# Mutational analysis of an antibody Fv against a DUF7768 domain-containing protein

The target is a DUF7768 domain-containing protein from Lachnospiraceae.

Target sequence (residues cited without a prefix): MLSGKKAYICSPLSAPEAREIHHNMYMARLYMGQMQLLYNCRAFAAHAYLPWMLDDSIPEERETALRIGLELMDLCSVLIICGRRVSSGMKGEIKEAFSRNMDVYWYDSEERPSELTAVQSWREEWDAL

Starting Fv (heavy chain H: and light chain L:, each numbered sequentially): VH: QVQLLESGAVLARPGTSVKISCKASGFTSTNGVVHWVKQRPGQGLEWIGGNLLNAGLTMYDPKFQGRVTITADTSTSTVFMELSSLRSEDTAVYYCARPGDDIEMYWGQGTLVTVSS VL: DIQMTQSPSSLSASVGDRVTITCKASQDIIGALSWYQQKPEKAPKSLIYYAKYLDDGVPSRFSGSGSGTDYTLTISSLQPEDFATYYCLQDNVFTLTFGGGTKVEIK

Backbone model:
């Protein structure tokens, strides 16, 4: 049960094409809203908005974006893995969540719509990312 | 090949109901919102409501609350909008619209509803 | 509730003119604004997404700018096929909010 909790949205961002990056930002906003609507859970995805404000190709701005993500994660007790696969950037966030003893869930909106699956421990396939 | 196909034009009398369909094809994801949009002749675009496909949750603009019902049949990839207690100001073209995987908003062709006594 | 105020509501222009259309949001929408072109009896066609990015196949004479509450669509050199109605749209994922539209007519 996630009602009244704060959750960090872990979903894809980086991609070769600008349109795909913006699609990932759109999906991040969708995931935040879905967590509120389905589970009454306050969800946060910095990557939903930050690329409009900070340029990852500029080292200081990339560092600021990463720091904002970590500070948001400090405010959350839950991490929700969203999407069809885990990217290398998501791997880092998932590892950080386990090191902080956060509750980790997987939201596979295509395979199990409206369901969250508890992720009890690190998964072996993520080591190869 | 991504397409939204709406049902055909409707001529209706005041006080009756109309139900419009929007069938999706070519989309690779079912996660998203299908929107319904009204456009009166010679006027602008107005949001009616939407359906969050994966959860079956529906949102409505307050101006339409109580008179509109949006439903979905996931087995046929079809979303419906029913508007009841029709009035002359409901004469309009009704569009369904949905973002695709390429972030582009895809629109149905529009359904003309004419309400006349 | 976000409201979008679009201006002007109509304008007359000649081929080759520079046309500027503005859209003002009632609150900061952080660039989540798109521009659409609509011709009579047709569905809207996307021009600009996220305030400034051209959609595929859109001519480079179209450009978008703005941030916060104030956004602008510019047509640098109006062409005959550009006489249409233009709308700004805020896609808040679960809701849509439209500007009132700008009809661009031939002078």
């Amino acid at each position: 049960m996630l009602s009244g909790k704060k959750a960090y949205i872990c979903s894809p961002l980086s991609a070769p094409e600008a349109r795909e990056i913006h699609h990932n930002m759109y999906m991040a906003r969708l995931y935040m809203g879905q967590m509120q609507l389905l589970y009454n859970c306050r969800a946060f995805a910095a990557h939903a908005y930050l690329p409009w404000m900070l340029d990852d190709s500029i080292p200081e701005e990339r560092e600021t974006a990463l720091r904002i993500g970590l500070e948001l994660m400090d405010l959350c007790s839950v991490l929700i893995i969203c999407g069809r696969r885990v990217s290398s950037g998501m791997k880092g966030e998932i590892k950080e969540a386990f090191s902080r003893n956060m509750d980790v869930y997987w939201y596979d909106s295509e395979e199990r719509p409206s369901e969250l699956t508890a992720v009890q421990s690190w998964r072996e396939e993520w080591d190869a990312l | 090949q991504v397409q939204l196909l709406e049902s055909g034009a409707v001529l209706a009398r005041p006080g009756t109901s109309v139900k419009i369909s929007c069938k999706a094809s070519g989309f690779t994801s079912t996660n998203g919102v299908v929107h319904w949009v009204k456009q009166r002749p010679g006027q602008g675009l107005e949001w009616i409501g939407g359906n969050l496909l994966n959860a079956g949750l529906t949102m409505y603009d307050p101006k339409f609350q109580g008179r509109v019902t949006i439903t979905a049949d996931t087995s046929t990839s079809t979303v419906f909008m029913e508007l009841s207690s029709l009035r002359s100001e409901d004469t309009a073209v009704y569009y369904c619209a949905r973002p695709g995987d390429d972030i582009e908003m895809y629109w149905g062709q529009g359904t003309l509803v004419t309400v006349s006594s | 509730d976000i409201q979008m105020t679009q201006s002007p509501s109509s304008l007359s222009a000649s081929v080759g003119d520079r046309v500027t259309i503005t859209c003002k949001a009632s609150q900061d929408i952080i660039g989540a604004l798109s521009w659409y072109q609509q011709k009579p009896e047709k569905a809207p066609k996307s021009l600009i997404y996220y305030a400034k990015y051209l959609d595929d196949g859109v001519p480079s004479r179209f450009s978008g700018s703005g941030s916060g509450t104030d956004y602008t669509l510019t047509i640098s050199s109006l062409q005959p096929e550009d006489f249409a109605t233009y709308y700004c749209l805020q896609d808040n994922v679960f809701t849509l909010t439209f500007g009132g539209g700008t009809k661009v007519e031939i002078k």

All structures and effects on binding described here are computational predictions, not measurements.

## Step 1. H:p.Gly32Tyr

For H:p.Gly32Tyr, the predicted call is better binding than the starting design. With no side chain, H:Gly32 in CDR-H1 only grazes the target's Leu30. The tyrosine lies against Tyr26 and Met27 and forms a hydrogen bond with His23. Elsewhere, the backbone of H:Asp101 gives up its bond to His23, while L:Asp91 gains contact and a hydrogen bond with Tyr26.

The ring probably fills vacant space along the target helix, and its hydroxyl suits the polar histidine. This mutant becomes the running best.

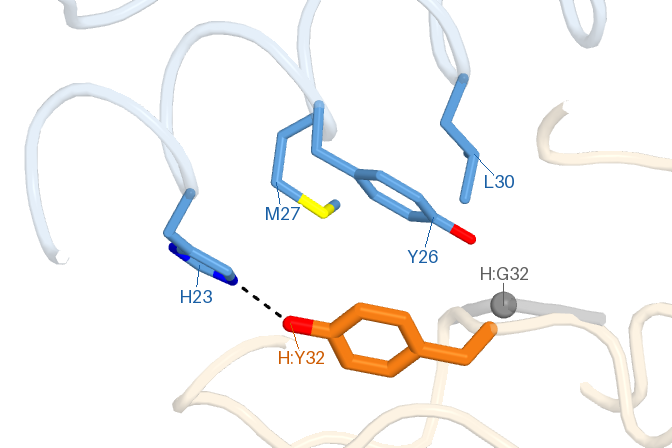
H:p.Gly32Tyr with target His23, Tyr26, Met27 and Leu30; close-ups show the old side chain in gray, the new one in orange and target residues in blue. Here and below, any dashes link polar atoms that lie close in one sampled model; the text follows the consensus of the predictions, so the two can differ.

## Step 2. H:p.Leu57Met and L:p.Tyr53Lys

Consider H:p.Leu57Met with L:p.Tyr53Lys, a pair predicted to worsen binding. In CDR-H2, H:Leu57 rests against both Leu37 and Leu38, whereas methionine reaches only Leu37. In CDR-L2, the ring of L:Tyr53 lies against His22, which lysine scarcely meets. H:Pro99 also loses Tyr26.

Gains elsewhere, including a salt bridge from H:Asp102 to Arg19, do not compensate. Reduced packing is a plausible cause, although the two mutations cannot be separated. Neither is kept.

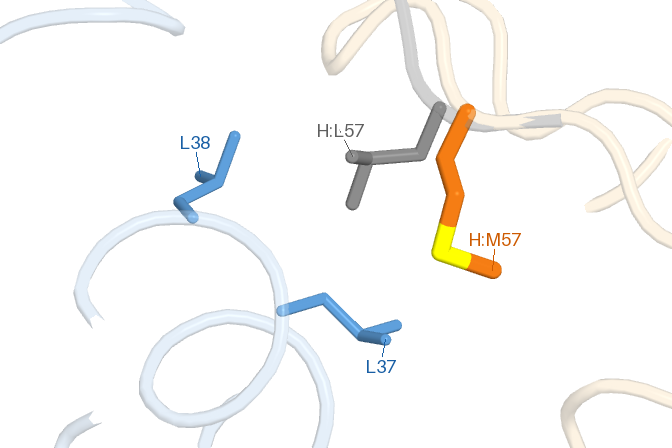
H:p.Leu57Met with target Leu37 and Leu38.

## Step 3. H:p.Ser29Phe and H:p.Leu57Gly

On balance, the H:p.Ser29Phe and H:p.Leu57Gly mutant looks like a large setback in predicted binding. H:Ser29 in CDR-H1 donates a hydrogen bond to Glu110 in a target loop; phenylalanine has no hydroxyl and finds no lasting partner. Glycine at H:57 removes the side chain covering Leu37 and Leu38, leaving only a faint contact with Leu37.

The Fv settles differently on the target. Despite some new packing, H:Thr30 loses its bonds to Glu110 and H:Asn31 its bond to Gln34. Either mutation could drive this movement, and both are discarded.

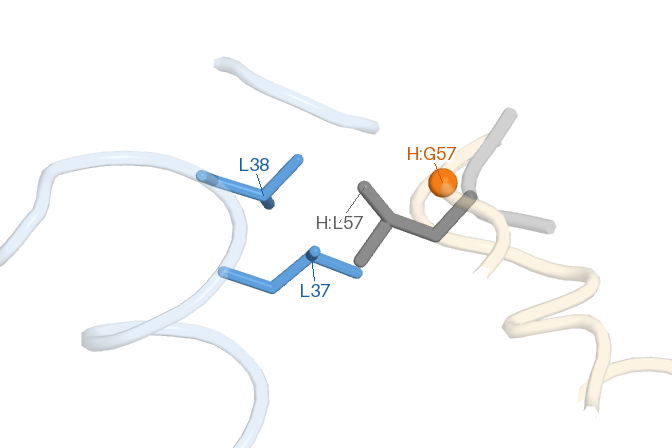
H:p.Leu57Gly with target Leu37 and Leu38.

## Step 4. L:p.Gly31Lys and L:p.Tyr50Asp

For L:p.Gly31Lys with L:p.Tyr50Asp, the computed call is no appreciable difference. L:Gly31 in CDR-L1 only brushes Trp52, and the lysine makes no persistent contact. In CDR-L2, L:Tyr50 sits against His22 and Trp52 and hydrogen-bonds to Arg29. Aspartate retains contact with both rings but bonds to His22 instead.

One polar interaction may simply substitute for another, suggesting that an aromatic residue is not essential at L:50. The running best is unchanged.

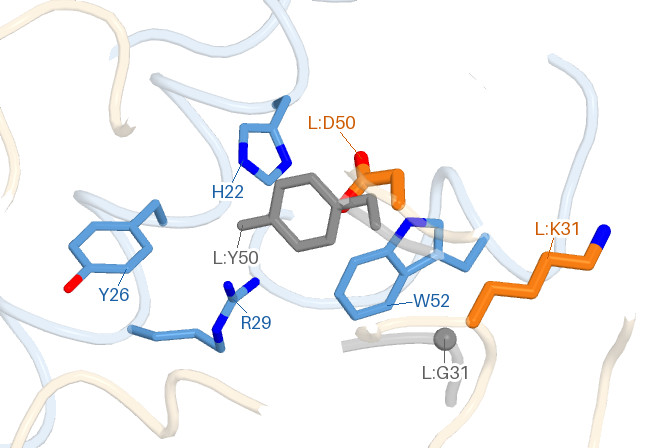
L:p.Tyr50Asp and L:p.Gly31Lys with target His22, Tyr26, Arg29 and Trp52.

## Step 5. H:p.Asn31Thr and H:p.Asn54Leu

Consider H:p.Asn31Thr with H:p.Asn54Leu, which together are expected to weaken binding greatly. H:Asn31 in CDR-H1 hydrogen-bonds to Gln34 and Ser109 and, through its backbone, to Glu110. Threonine touches Ser109 and Glu110 but makes none of these bonds. H:Asn54 in CDR-H2 bonds to the Ser109 backbone and rests against Pro113, whereas leucine lies against the charged Glu110 and Arg112. H:Thr30 also loses a bond to Glu110.

An asparagine amide can both donate and accept hydrogen bonds, and this polar loop appears to need such partners more than simple contact. Each mutation's share is unknown, and neither is retained.

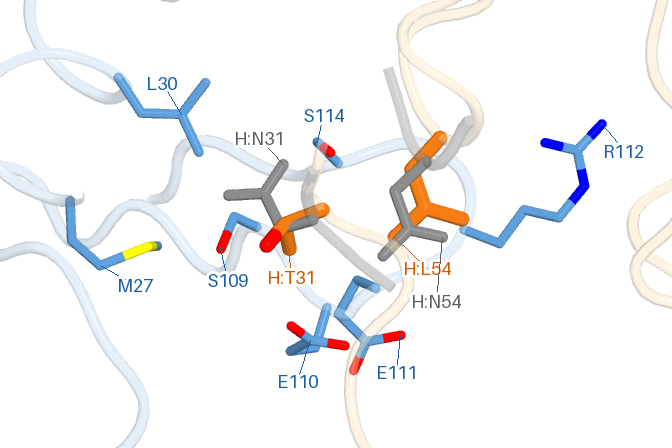
H:p.Asn31Thr and H:p.Asn54Leu with target Met27, Leu30, Ser109, Glu110, Glu111, Arg112 and Ser114.

## Step 6. L:p.Asp55Glu

In the prediction, the L:p.Asp55Glu mutant looks essentially equivalent to the running best. Both acids form a salt bridge from CDR-L2 to Arg19, and the long, flexible arginine can presumably accommodate the extra methylene. The H:Asp101 backbone regains its bond to His23 without evident benefit. The mutation is not adopted at this step.

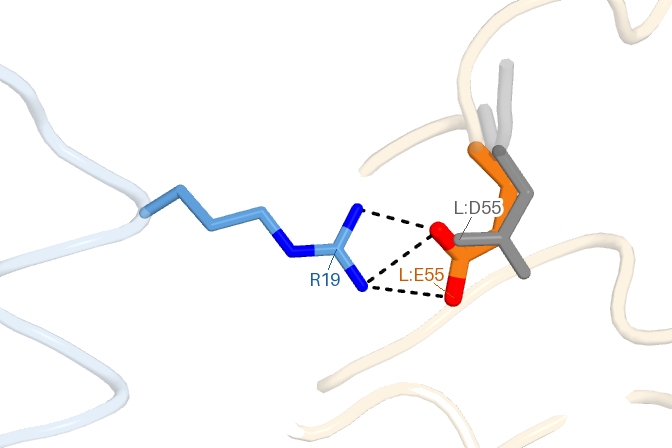
L:p.Asp55Glu with target Arg19.

## Step 7. H:p.Leu57Ile and H:p.Asp101Glu

For H:p.Leu57Ile with H:p.Asp101Glu, the modelled call is better binding. Isoleucine preserves the hydrophobic contact with both Leu37 and Leu38 that methionine and glycine fail to maintain. In CDR-H3, H:Asp101 hardly reaches His23, while the longer glutamate settles against it.

The added reach is the more visible change, but isoleucine may also fit the two leucines better, so credit belongs to the pair. Both mutations enter the running best.

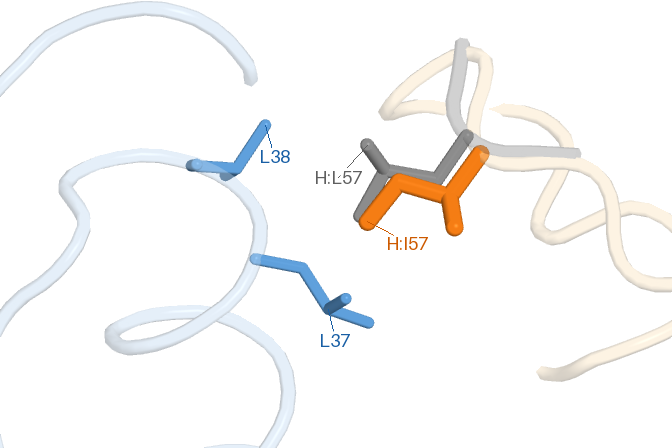
H:p.Leu57Ile with target Leu37 and Leu38.

## Step 8. L:p.Asp56His

Consider L:p.Asp56His, which is predicted to leave binding much as it is. In the running best, this CDR-L2 aspartate makes only glancing contact with Arg19, and histidine does the same. Removing the charge probably costs little because the position is peripheral and L:Asp55 already pairs with the arginine. The aspartate stays.

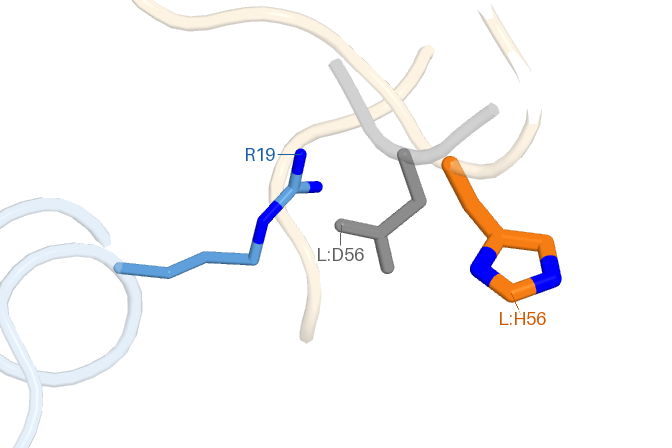
L:p.Asp56His with target Arg19.

## Step 9. H:p.Ile103Met and L:p.Asp55Glu

Overall, the H:p.Ile103Met and L:p.Asp55Glu mutant looks like an improvement in computed binding. H:Ile103 in CDR-H3 contacts His22 and His23; methionine keeps both and extends to Arg19 and Tyr26. L:Glu55 preserves the salt bridge to Arg19. In addition, the framework residue L:Tyr49 gains a hydrogen bond to His22 and L:Phe94 meets Gln34, while L:Ile30 loses Trp52.

Because L:p.Asp55Glu alone makes little difference in step 6, albeit in an earlier background, methionine is the likelier source of the gain. Its flexible, unbranched side chain seems able to follow successive turns of the helix. Both mutations are carried forward.

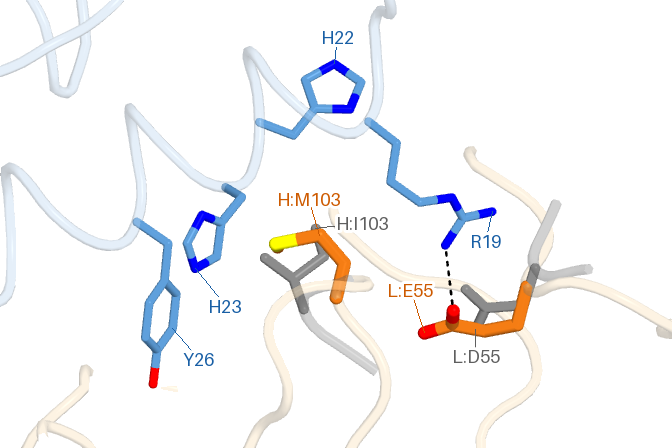
H:p.Ile103Met and L:p.Asp55Glu with target Arg19, His22, His23 and Tyr26.

## Step 10. L:p.Phe94Glu

For L:p.Phe94Glu, the predicted call is worse binding. This CDR-L3 phenylalanine covers Leu30, Gly33, Gln34 and Leu37, a largely nonpolar helical face where the glycine leaves room for a ring. Glutamate loses Leu30 and merely skims the others and Arg29, with which it forms no salt bridge.

L:Ile30 recovers its contact with Trp52, but this apparently cannot offset the lost hydrophobic cover. The phenylalanine is retained.

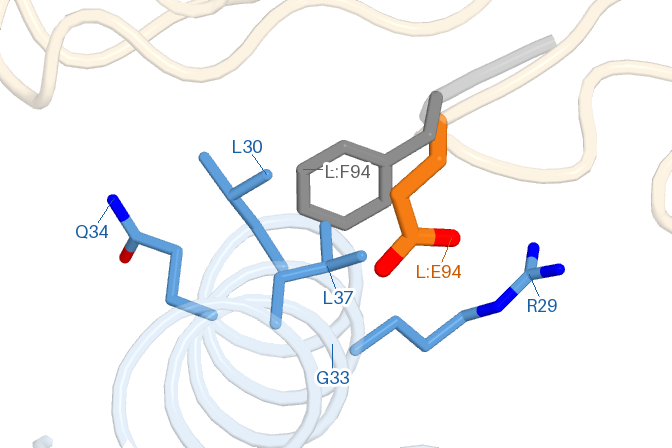
L:p.Phe94Glu with target Arg29, Leu30, Gly33, Gln34 and Leu37.

## Step 11. H:p.Glu101Thr and H:p.Asp102Glu

Consider H:p.Glu101Thr with H:p.Asp102Glu, a CDR-H3 pair expected to reduce binding. Threonine still contacts His23, as the glutamate does. At H:102, glutamate keeps the backbone hydrogen bond to Arg19 and adds both packing and a salt bridge with it.

The contacts therefore do not explain the result, and an added salt bridge evidently does not guarantee a better prediction. Both mutations are set aside.

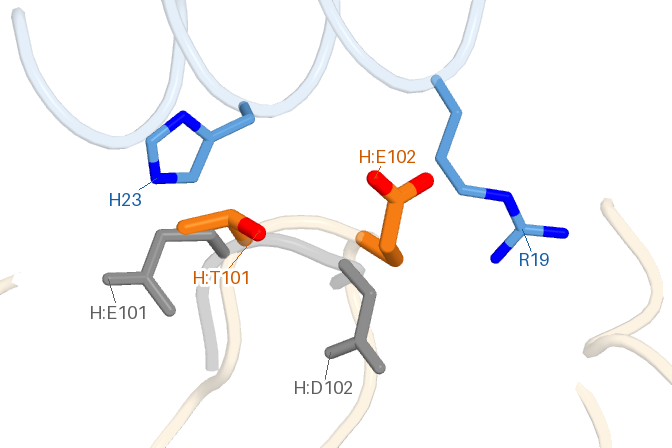
H:p.Asp102Glu and H:p.Glu101Thr with target Arg19 and His23.

## Step 12. H:p.Leu52Pro and L:p.Asp91Arg

The H:p.Leu52Pro and L:p.Asp91Arg mutant looks like a severe step backward in modelled binding. In the running best, H:Leu52 in CDR-H2 lies against Leu30 and Gln34. L:Asp91 in CDR-L3 contacts and hydrogen-bonds to Tyr26, and its backbone bonds to Arg29.

The mutant cannot be placed reliably on the target, so its contacts cannot be interpreted. Proline may distort CDR-H2, and arginine would bring bulk and positive charge close to Arg29, but both explanations are conjecture. The running best stands.

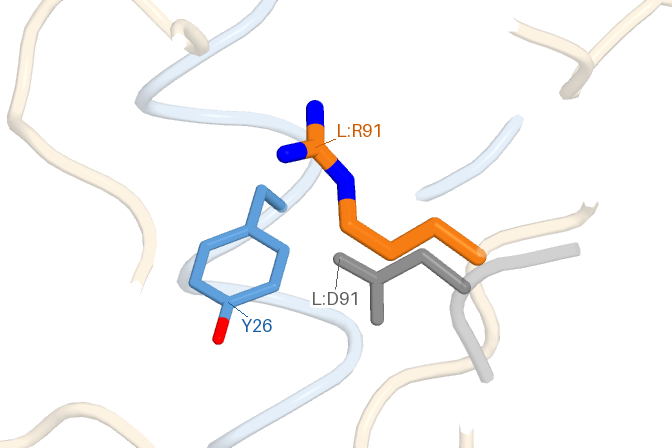
L:p.Asp91Arg with target Tyr26.

## Step 13. L:p.Asp56Glu and L:p.Asp91Pro

For L:p.Asp56Glu with L:p.Asp91Pro, the computed call is much worse binding. L:Asp56 forms a salt bridge with Arg19 in the current running best, whereas glutamate only approaches it. Proline at L:91 loses the bonds to Tyr26 and Arg29 and holds no stable contact. H:Asn31 no longer rests against Ser109, nor H:Met103 against Arg19, although L:Ile30 gains Met53.

The tolerance of histidine at L:56 and the poor outcome of both designs lacking L:Asp91 point toward L:91, though no step changes it alone. Neither mutation is kept.

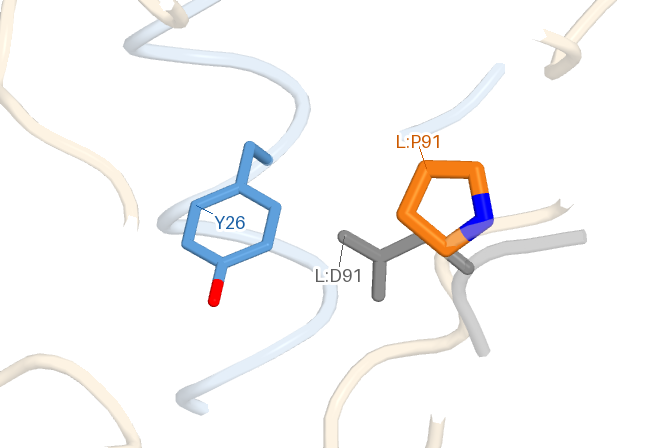
L:p.Asp91Pro with target Tyr26.

## Step 14. H:p.Ser29Lys and L:p.Tyr53Asn

Consider H:p.Ser29Lys with L:p.Tyr53Asn, which together leave predicted binding about the same. Lysine loses the serine's hydrogen bond to Glu110 and forms no salt bridge in its place. Asparagine gives up the tyrosine's packing against His22 and Trp52, keeping only slight contact with His22. The H:Asn31 bond to Gln34, the L:Tyr49 bond to His22 and the H:Met103 contact with Tyr26 also disappear, while L:Ile30 regains Trp52.

The contacts do not account for so small an effect. The result suggests that H:Ser29 and L:Tyr53 are dispensable, which makes H:57 the likelier source of the losses in steps 2 and 3. The running best is unchanged.

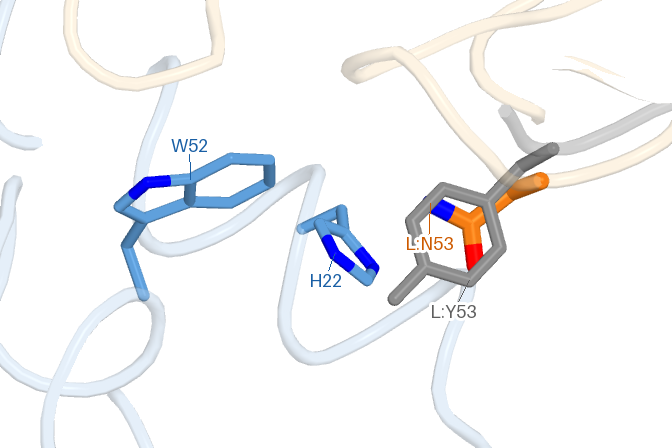
L:p.Tyr53Asn with target His22 and Trp52.

## Final design and requirements of the target

The best design overall is that of step 9, carrying H:p.Gly32Tyr, H:p.Leu57Ile, H:p.Asp101Glu, H:p.Ile103Met and L:p.Asp55Glu. It is predicted to bind far better than the starting Fv, and its interface is modelled with confidence.

Final sequence: VH: QVQLLESGAVLARPGTSVKISCKASGFTSTNYVVHWVKQRPGQGLEWIGGNLLNAGITMYDPKFQGRVTITADTSTSTVFMELSSLRSEDTAVYYCARPGEDMEMYWGQGTLVTVSS VL: DIQMTQSPSSLSASVGDRVTITCKASQDIIGALSWYQQKPEKAPKSLIYYAKYLEDGVPSRFSGSGSGTDYTLTISSLQPEDFATYYCLQDNVFTLTFGGGTKVEIK

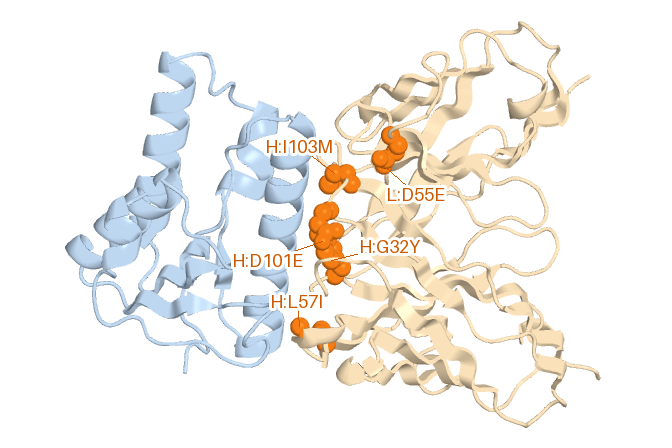
The whole final complex, with the target in pale blue, the binder in pale orange and side chains that differ from the start as orange spheres.

The predictions favor close coverage of the target helix from Arg19 to Leu38. Around His22, His23, Tyr26 and Met27, they favor side chains with reach: tyrosine at H:32, methionine at H:103 and possibly glutamate at H:101. The nonpolar stretch of Leu30, Gly33, Leu37 and Leu38 appears to want an aromatic ring at L:94 and branched aliphatic residues at H:57 and, less certainly, H:52.

Polar sites appear to need matched partners: asparagines at H:31 and H:54 for the Ser109 and Glu110 loop, and aspartate at L:91 for Tyr26, although this evidence comes from paired mutations. Either acid at L:55 serves Arg19. Positions H:29, L:31, L:50, L:53 and L:56 tolerate at least some substitution.

The predictions argue against placing an acid on the nonpolar patch, stripping the side chain from H:57, removing the hydrogen bonds to the target loop, and combinations that put proline at H:52 or proline or arginine at L:91. Filling unused space along the helix appears more rewarding than adding salt bridges to Arg19.